The target is a Tsi6 domain-containing protein from Bacteroidota.

Target sequence: MNYKEVNTKKEYNNLLNELSIESKILAVKYPEISIYKSIYNQIGDIQSMIHNNIKLSENDIYKKYSIGAIAVKNFDCEKDIFGRKLQDLFGALFEYWNMPES

Starting nanobody, numbered sequentially along the chain: QVQLQESGGGLVQAGGSLRLSCAASGQTSSIDSMGWFRQAPGKEREFVALIKLRSGIAYYADSVQGRFTISRDNAETTVYLQMNSLKPEDTAVYYCAASRGFVPRRPEFWGYWGQGTQVTVSS

Predicted structure:
């Protein structure tokens, strides 16, 4: 699997933008598959949280976002780059405020 | 399949230092993160530190920040935990862990685990 690792706030926000576009396309193409709309909405919520400088506790992140569970349960993250991106988006969120800017 | 082997545990007096090692073997080229967790008797396994293998960027639990340093040897897929200014509260079994991605600090998200090495800090 060949995609860019997330190590900075800039890289994290680029991944958010990328997955927002990808999940919206999937939600439109497969409206019967509710997880795509859920992913799209959660990414938008994360973008808003970051924009408003809201720093959630670890427990609140787990309660608010299911993207990590969705990734593991619905995608082969070893072979499916969309699934791997979701996994990394969720995991890196816990470190976002500790990441270098760029 | 990845195997992790810890070493370097032992008994040390408070204020002392220890260095733990974790060697990864098997299908290691896909490992992106390695880290350390610890478990004291009667407590849940808790996060200590992680390092991103390609970038070398490290993250620490608040309780060990400034005292512990995680580092890597890229040539052998080995990570180290230098533990300085040890306190009795640091007494635990220390587990090496690895992941193919960037995962949360909770143990259930980490895919590969070592057997653990005992660290005992006496007062």
């Amino acid at each position: 699997m060949n995609y860019k690792e997330v190590n900075t706030k800039k890289e994290y926000n680029n991944l958010l933008n990328e997955l927002s576009i990808e999940s919206k396309i999937l939600a439109v193409k497969y409206p019967e598959i509710s997880i795509y709309k859920s992913i799209y909405n959660q990414i938008g919520d994360i973008q808003s949280m970051i924009h408003n400088n809201i720093k959630l506790s670890e427990n609140d992140i787990y309660k608010k976002y299911s993207i990590g569970a969705i990734a593991v349960k619905n995608f082969d993250c070893e072979k499916d780059i969309f699934g791997r991106k979701l996994q990394d988006l969720f995991g890196a969120l816990f470190e976002y405020w500790n990441m270098p800017e760029s | 399949q990845v195997q992790l082997q810890e070493s370097g545990g032992g008994l040390v007096q408070a204020g002392g230092s220890l260095r733990l090692s974790c060697a990864a073997s098997g299908q290691t080229s896909s490992i992106d993160s390695m880290g350390w967790f610890r478990q004291a008797p009667g407590k849940e396994r808790e996060f200590v530190a992680l390092i991103k293998l390609r970038s070398g960027i490290a993250y620490y639990a608040d309780s060990v920040q400034g005292r512990f340093t995680i580092s890597r040897d890229n040539a052998e897929t080995t990570v180290y935990l230098q533990m300085n200014s040890l306190k009795p509260e640091d007494t635990a079994v220390y587990y090496c862990a690895a992941s193919r991605g960037f995962v949360p600090r909770r143990p259930e998200f980490w895919g590969y685990w070592g057997q653990g090495t005992q660290v005992t800090v006496s007062s």

All structures and binding outcomes here are computed predictions, with no affinity measurements behind them.

The first variant carried P104G in the binder's CDR3, where proline had rested against the target's helical residues Y62, F90, G91 and F94. It was a poorer predicted binder than its parent, the starting nanobody, and could not be placed reliably on the target. Glycine probably gave up both nonpolar contact and the ring's restraint on the loop.

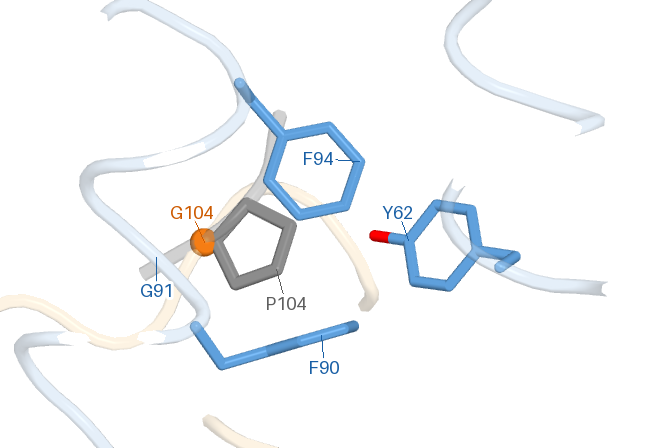
P104G beside target Y62, F90, G91 and F94, with the old side chain in gray, the new in orange and the target in blue. Here and below, any dashes link polar atoms that lie close in one sampled model; the text follows the consensus of the predictions, so the two can differ.

F102K replaced a CDR3 ring that lay across target D88, G91, A92, E95 and M99, with a backbone hydrogen bond to D88. This was predicted to impair binding, and the bound arrangement became uncertain. Despite the nearby acids, a flexible cation was apparently no substitute for a broad ring.

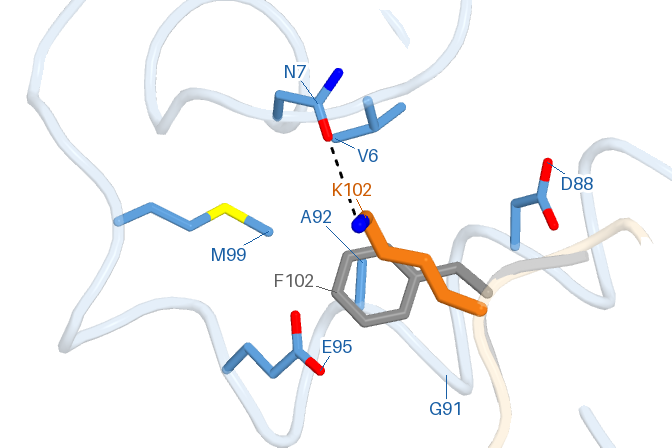
F102K with target D88, G91, A92, E95 and M99.

R105D reversed the charge of a CDR3 residue that formed a salt bridge with target E95. Predicted binding was severely impaired, and no dependable complex emerged. Aspartate would be expected to turn that attraction into repulsion.

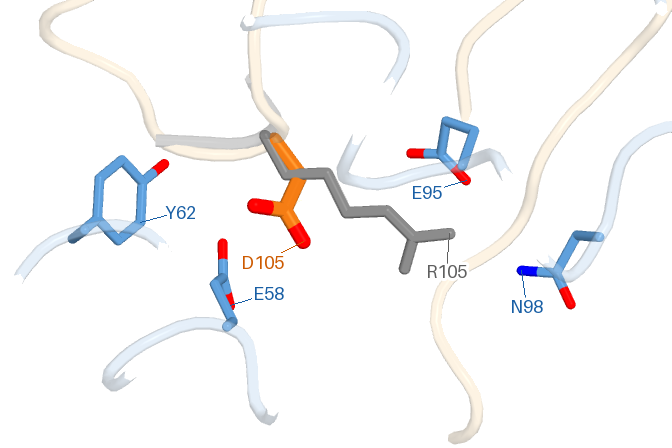
R105D, superimposed on the parent's pose, with target E58, Y62, E95 and N98.

P104K put lysine in place of the proline that met the target's Y62, F90 and F94 rings. The result was a poorer predicted binder with no well-defined pose. A charged amine probably suited this largely nonpolar patch badly.

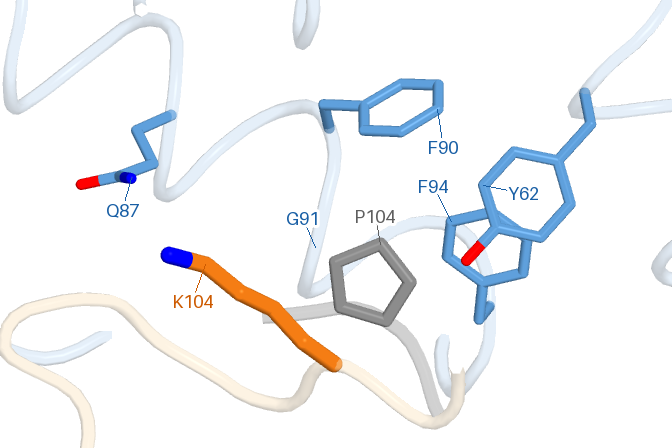
P104K with target Y62, F90, G91 and F94.

In CDR2, Y59V altered a tyrosine lying against target E95 and N98. The replacement was predicted to impair binding and left the docking in doubt. Valine may have been too short to cover the same surface.

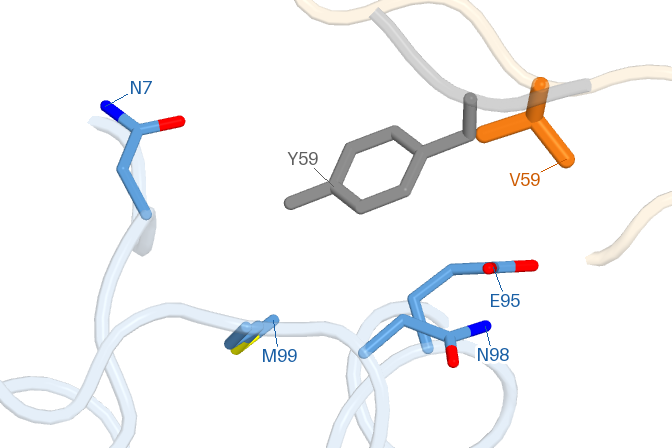
Y59V with target N7, E95, N98 and M99.

F102Y/V103I added a hydroxyl to the ring over target G91 and A92 and enlarged a valine that only grazed target Q87 and G91. This variant was a much poorer predicted binder. Its pose was unreliable, so the loss could not be traced to either replacement.

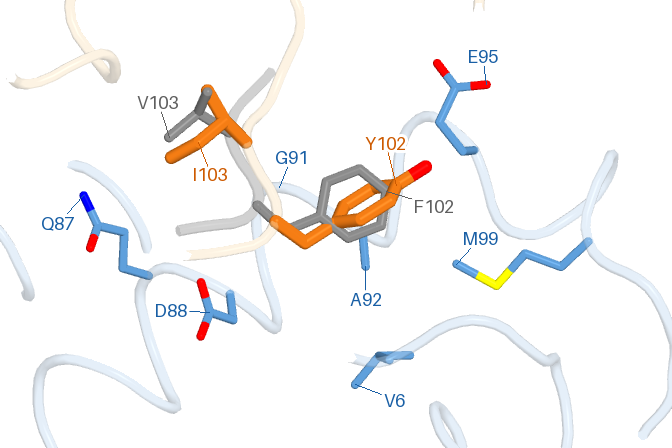
F102Y/V103I with target Q87, D88, G91, A92 and E95.

R100K/F102L changed a CDR3 arginine salt-bridged to target E78, together with the phenylalanine near target D88. The pair was predicted to impair binding, and again no trustworthy pose was found. Shorter reach at 100, loss of the ring at 102, or both could have been responsible.

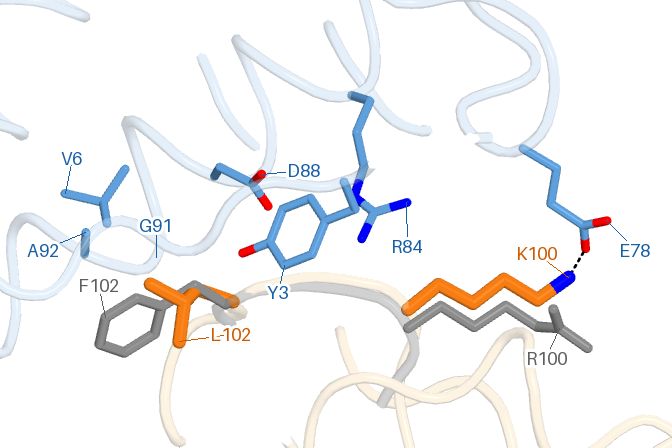
R100K/F102L with target E78, R84, D88, G91 and A92.

S55A/F102W removed a CDR2 hydroxyl that hydrogen-bonded to target N7 and enlarged the ring spanning target D88 to M99. The variant was a far better predicted binder and became the parent. A55 lay against N7, while W102 kept the phenylalanine's contacts and added a hydrogen bond to the backbone of target V6. Binder R100 also settled against target R84. The indole plausibly helped by linking the target's helix to its N-terminal loop, though the two replacements were not separated.

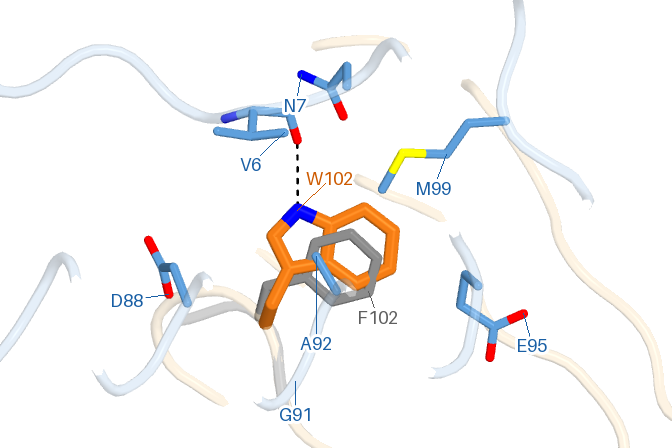
F102W with target V6, D88, G91, A92, E95 and M99.

R54I/G101V replaced a CDR2 arginine, now only brushing target E5, and a CDR3 glycine at the edge of target R84 and D88. Together they were predicted to impair binding greatly. I54 stayed marginal, and V101 pressed against target R84 and Q87, but binder I57 and Y59 lost touch with target P100 and M99, respectively. The added bulk may have shifted the binder, although losing a positive charge near E5 could also have mattered.

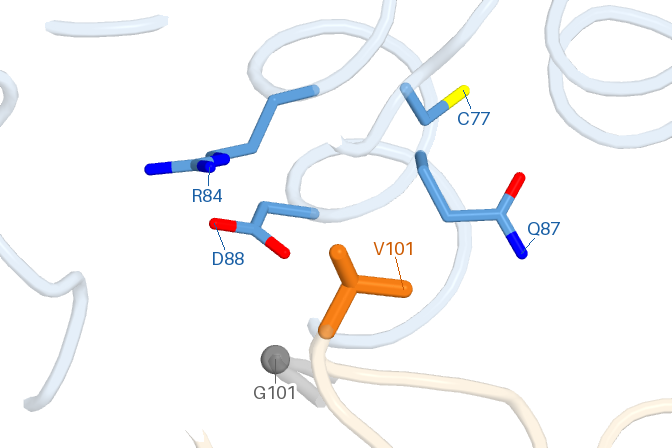
G101V with target C77, R84, Q87 and D88.

K52R exchanged a CDR2 lysine that lay along target E5 and formed a salt bridge with it. This was predicted to improve binding and was carried forward into the parent. R52 retained both interactions and added a hydrogen bond to target N7. Binder R54 also bridged to E5 and W102 made close contact with target V6, while R100 lost its salt bridge to target E78 and its contact with R84. The guanidinium group, with its several hydrogen-bond donors, probably let one residue engage both E5 and N7.

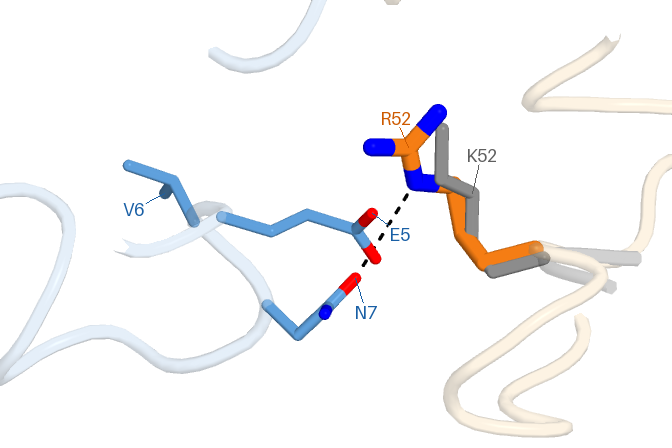
K52R with target E5, V6 and N7.

W102L removed the indole that touched target V6, D88, G91, A92, E95 and M99. The variant was a poorer predicted binder. Leucine reached only A92 and E95, and the backbone hydrogen bond to D88 disappeared. New salt bridges from binder R100 and R106 to target E78 and E58 apparently could not offset the smaller footprint.

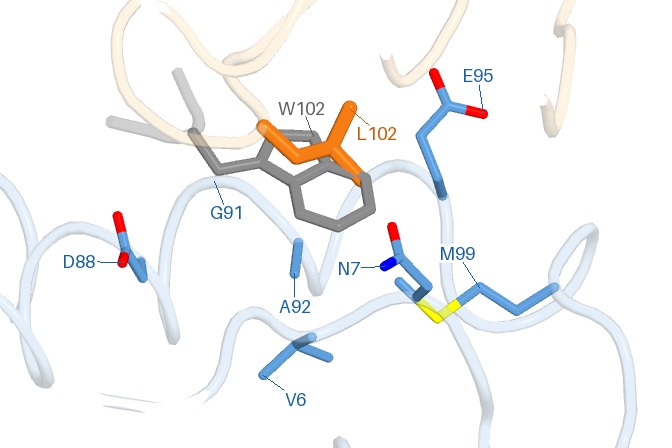
W102L with target V6, D88, G91, A92, E95 and M99.

R54W/Y59E replaced the arginine paired with target E5 and the tyrosine lying on target E95, N98 and M99. Predicted binding was badly impaired, leaving no credible pose. The pair removed a positive charge near one target glutamate and put a negative charge near another, and either could have been costly.

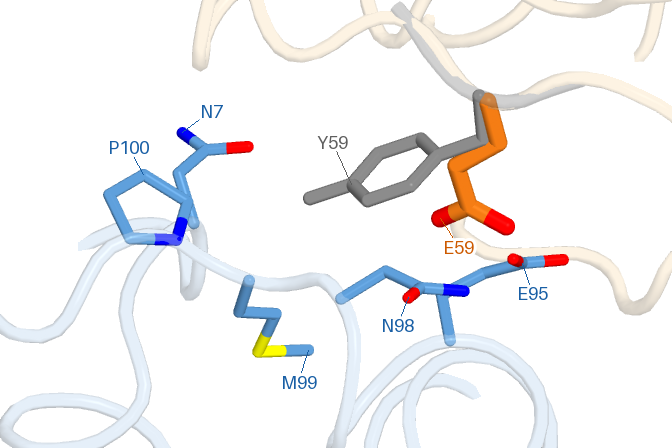
Y59E, superimposed on the parent's pose, with target E95, N98, M99 and P100.

W102Y offered a smaller aromatic ring in place of the indole between target V6 and the helix. Predicted binding was essentially unchanged, and the parent kept tryptophan. Y102 did not reach V6 but preserved the other contacts, including the backbone hydrogen bond to D88. Aromatic coverage of the helix therefore seemed to be the main requirement. This also cast suspicion on V103I in the earlier F102Y/V103I pair, though the parent had since changed.

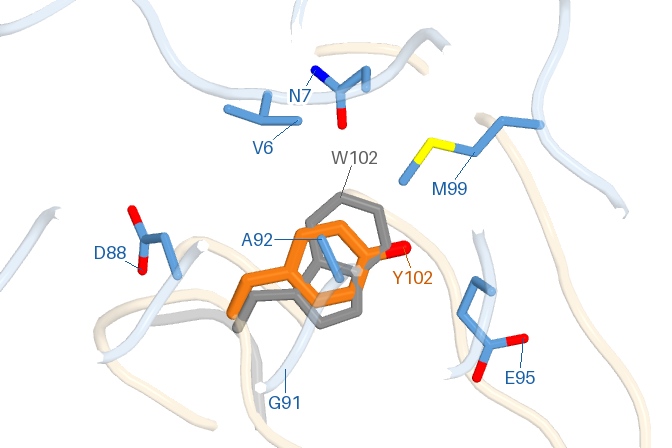
W102Y with target V6, D88, G91, A92, E95 and M99.

Y59T substituted a short hydroxyl-bearing side chain for the tyrosine against target E95, N98 and M99. This made a much poorer predicted binder. T59 hydrogen-bonded to E95 and still touched N98, but missed M99, and binder W102 lost side-chain contact with target V6 and D88. As with valine, the ring's reach was probably what was missing, and a new hydrogen bond did not make up for it.

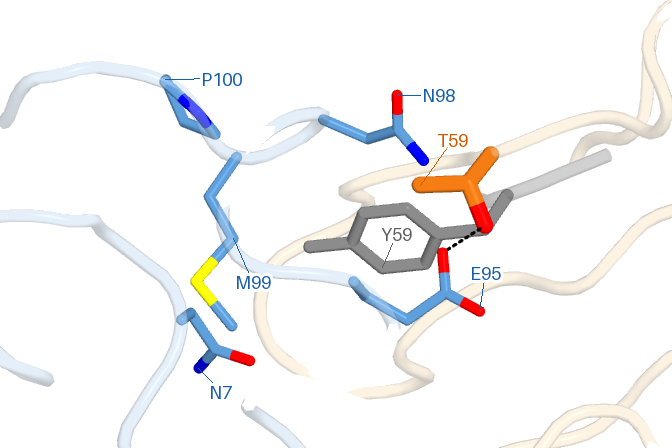
Y59T with target N7, E95, N98 and M99.

W102F/V103H restored the original ring in place of the indole spanning target V6 and the helix, and replaced the valine skirting target Q87 and G91. The combination was predicted to impair binding sharply. H103 lay against Q87, while F102 kept its backbone hydrogen bond but packed against only target A92, E95 and M99. Since tyrosine had been tolerated at 102, histidine may have displaced the loop, but its effect was not isolated.

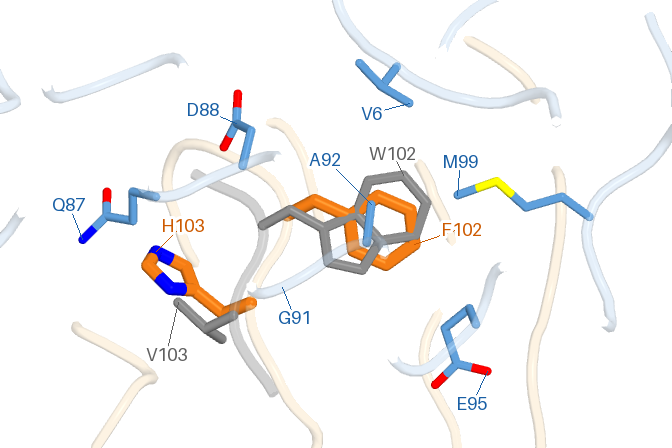
W102F/V103H with target Q87, D88, G91, A92, E95 and M99.

G101S/P104I changed the glycine bordering target R84, Q87 and D88 and the proline in the target's aromatic patch. It gave a poorer predicted binder. S101 met R84 and Q87, and I104 retained target Y62, G91 and F94 but lost F90. Hydrogen bonds also appeared from binder R52 and W102 to the backbone of target V6, so the contacts did not readily explain the result. Replacing glycine and proline may have altered the loop's preferred shape.

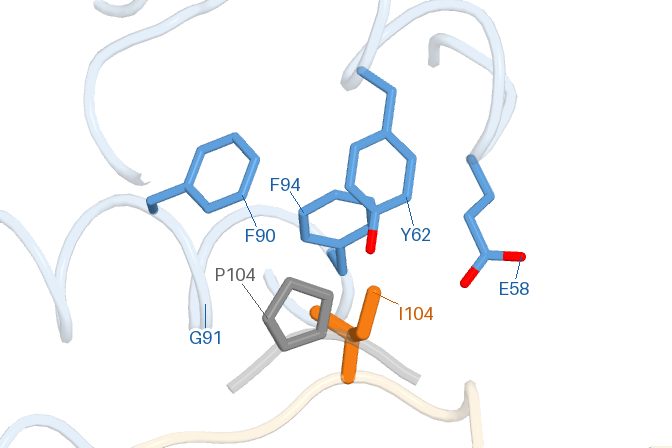
P104I with target Y62, F90, G91 and F94.

P104K, now in the parent containing R52, A55 and W102, again replaced the proline touching target Y62, F90, G91 and F94. It was predicted to impair binding greatly. Lysine touched only F90 and F94, and binder W102 lost side-chain contact with target V6 and D88. Proline thus seemed both to fill its own site and to help position the nearby ring.

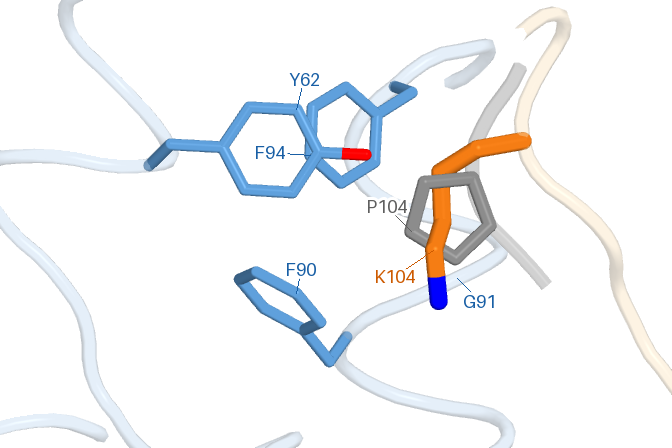
P104K with target Y62, F90, G91 and F94.

The best design overall was K52R/S55A/F102W, a far better predicted binder than the starting nanobody, with a confidently modelled interface.

Final sequence: QVQLQESGGGLVQAGGSLRLSCAASGQTSSIDSMGWFRQAPGKEREFVALIRLRAGIAYYADSVQGRFTISRDNAETTVYLQMNSLKPEDTAVYYCAASRGWVPRRPEFWGYWGQGTQVTVSS

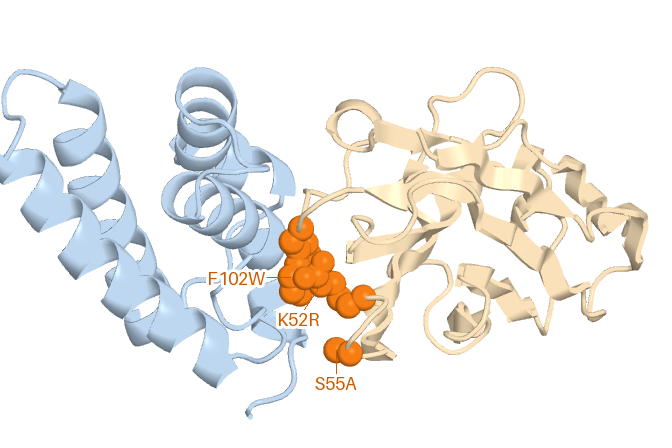
The whole final complex, with the target in pale blue, the binder in pale orange and side chains that differ from the start as orange spheres.

For this target, the predictions favored rings on the helical surface, flanked by positive charges. In CDR3, binder position 102 called for tryptophan or tyrosine across target D88, G91, A92, E95 and M99, position 104 for proline against target Y62, F90, G91 and F94, and position 105 for arginine opposite target E95. In CDR2, tyrosine was preferred at 59, along target E95, N98 and M99, and arginine at 52, engaging target E5 and N7. Alanine at 55 was compatible with the best design, though its own contribution remained unknown.

The predictions argued against acidic residues near target E95, lysine or leucine at binder 102, short side chains at 59 and the loss of proline at 104. Keeping binder R54, G101 and V103 looked prudent, although each was changed only in a pair. Extra polar contacts were no guarantee of predicted improvement: the salt bridge from binder R100 to target E78 returned in several poorer variants, each of which had lost some of the contact made by the favored rings.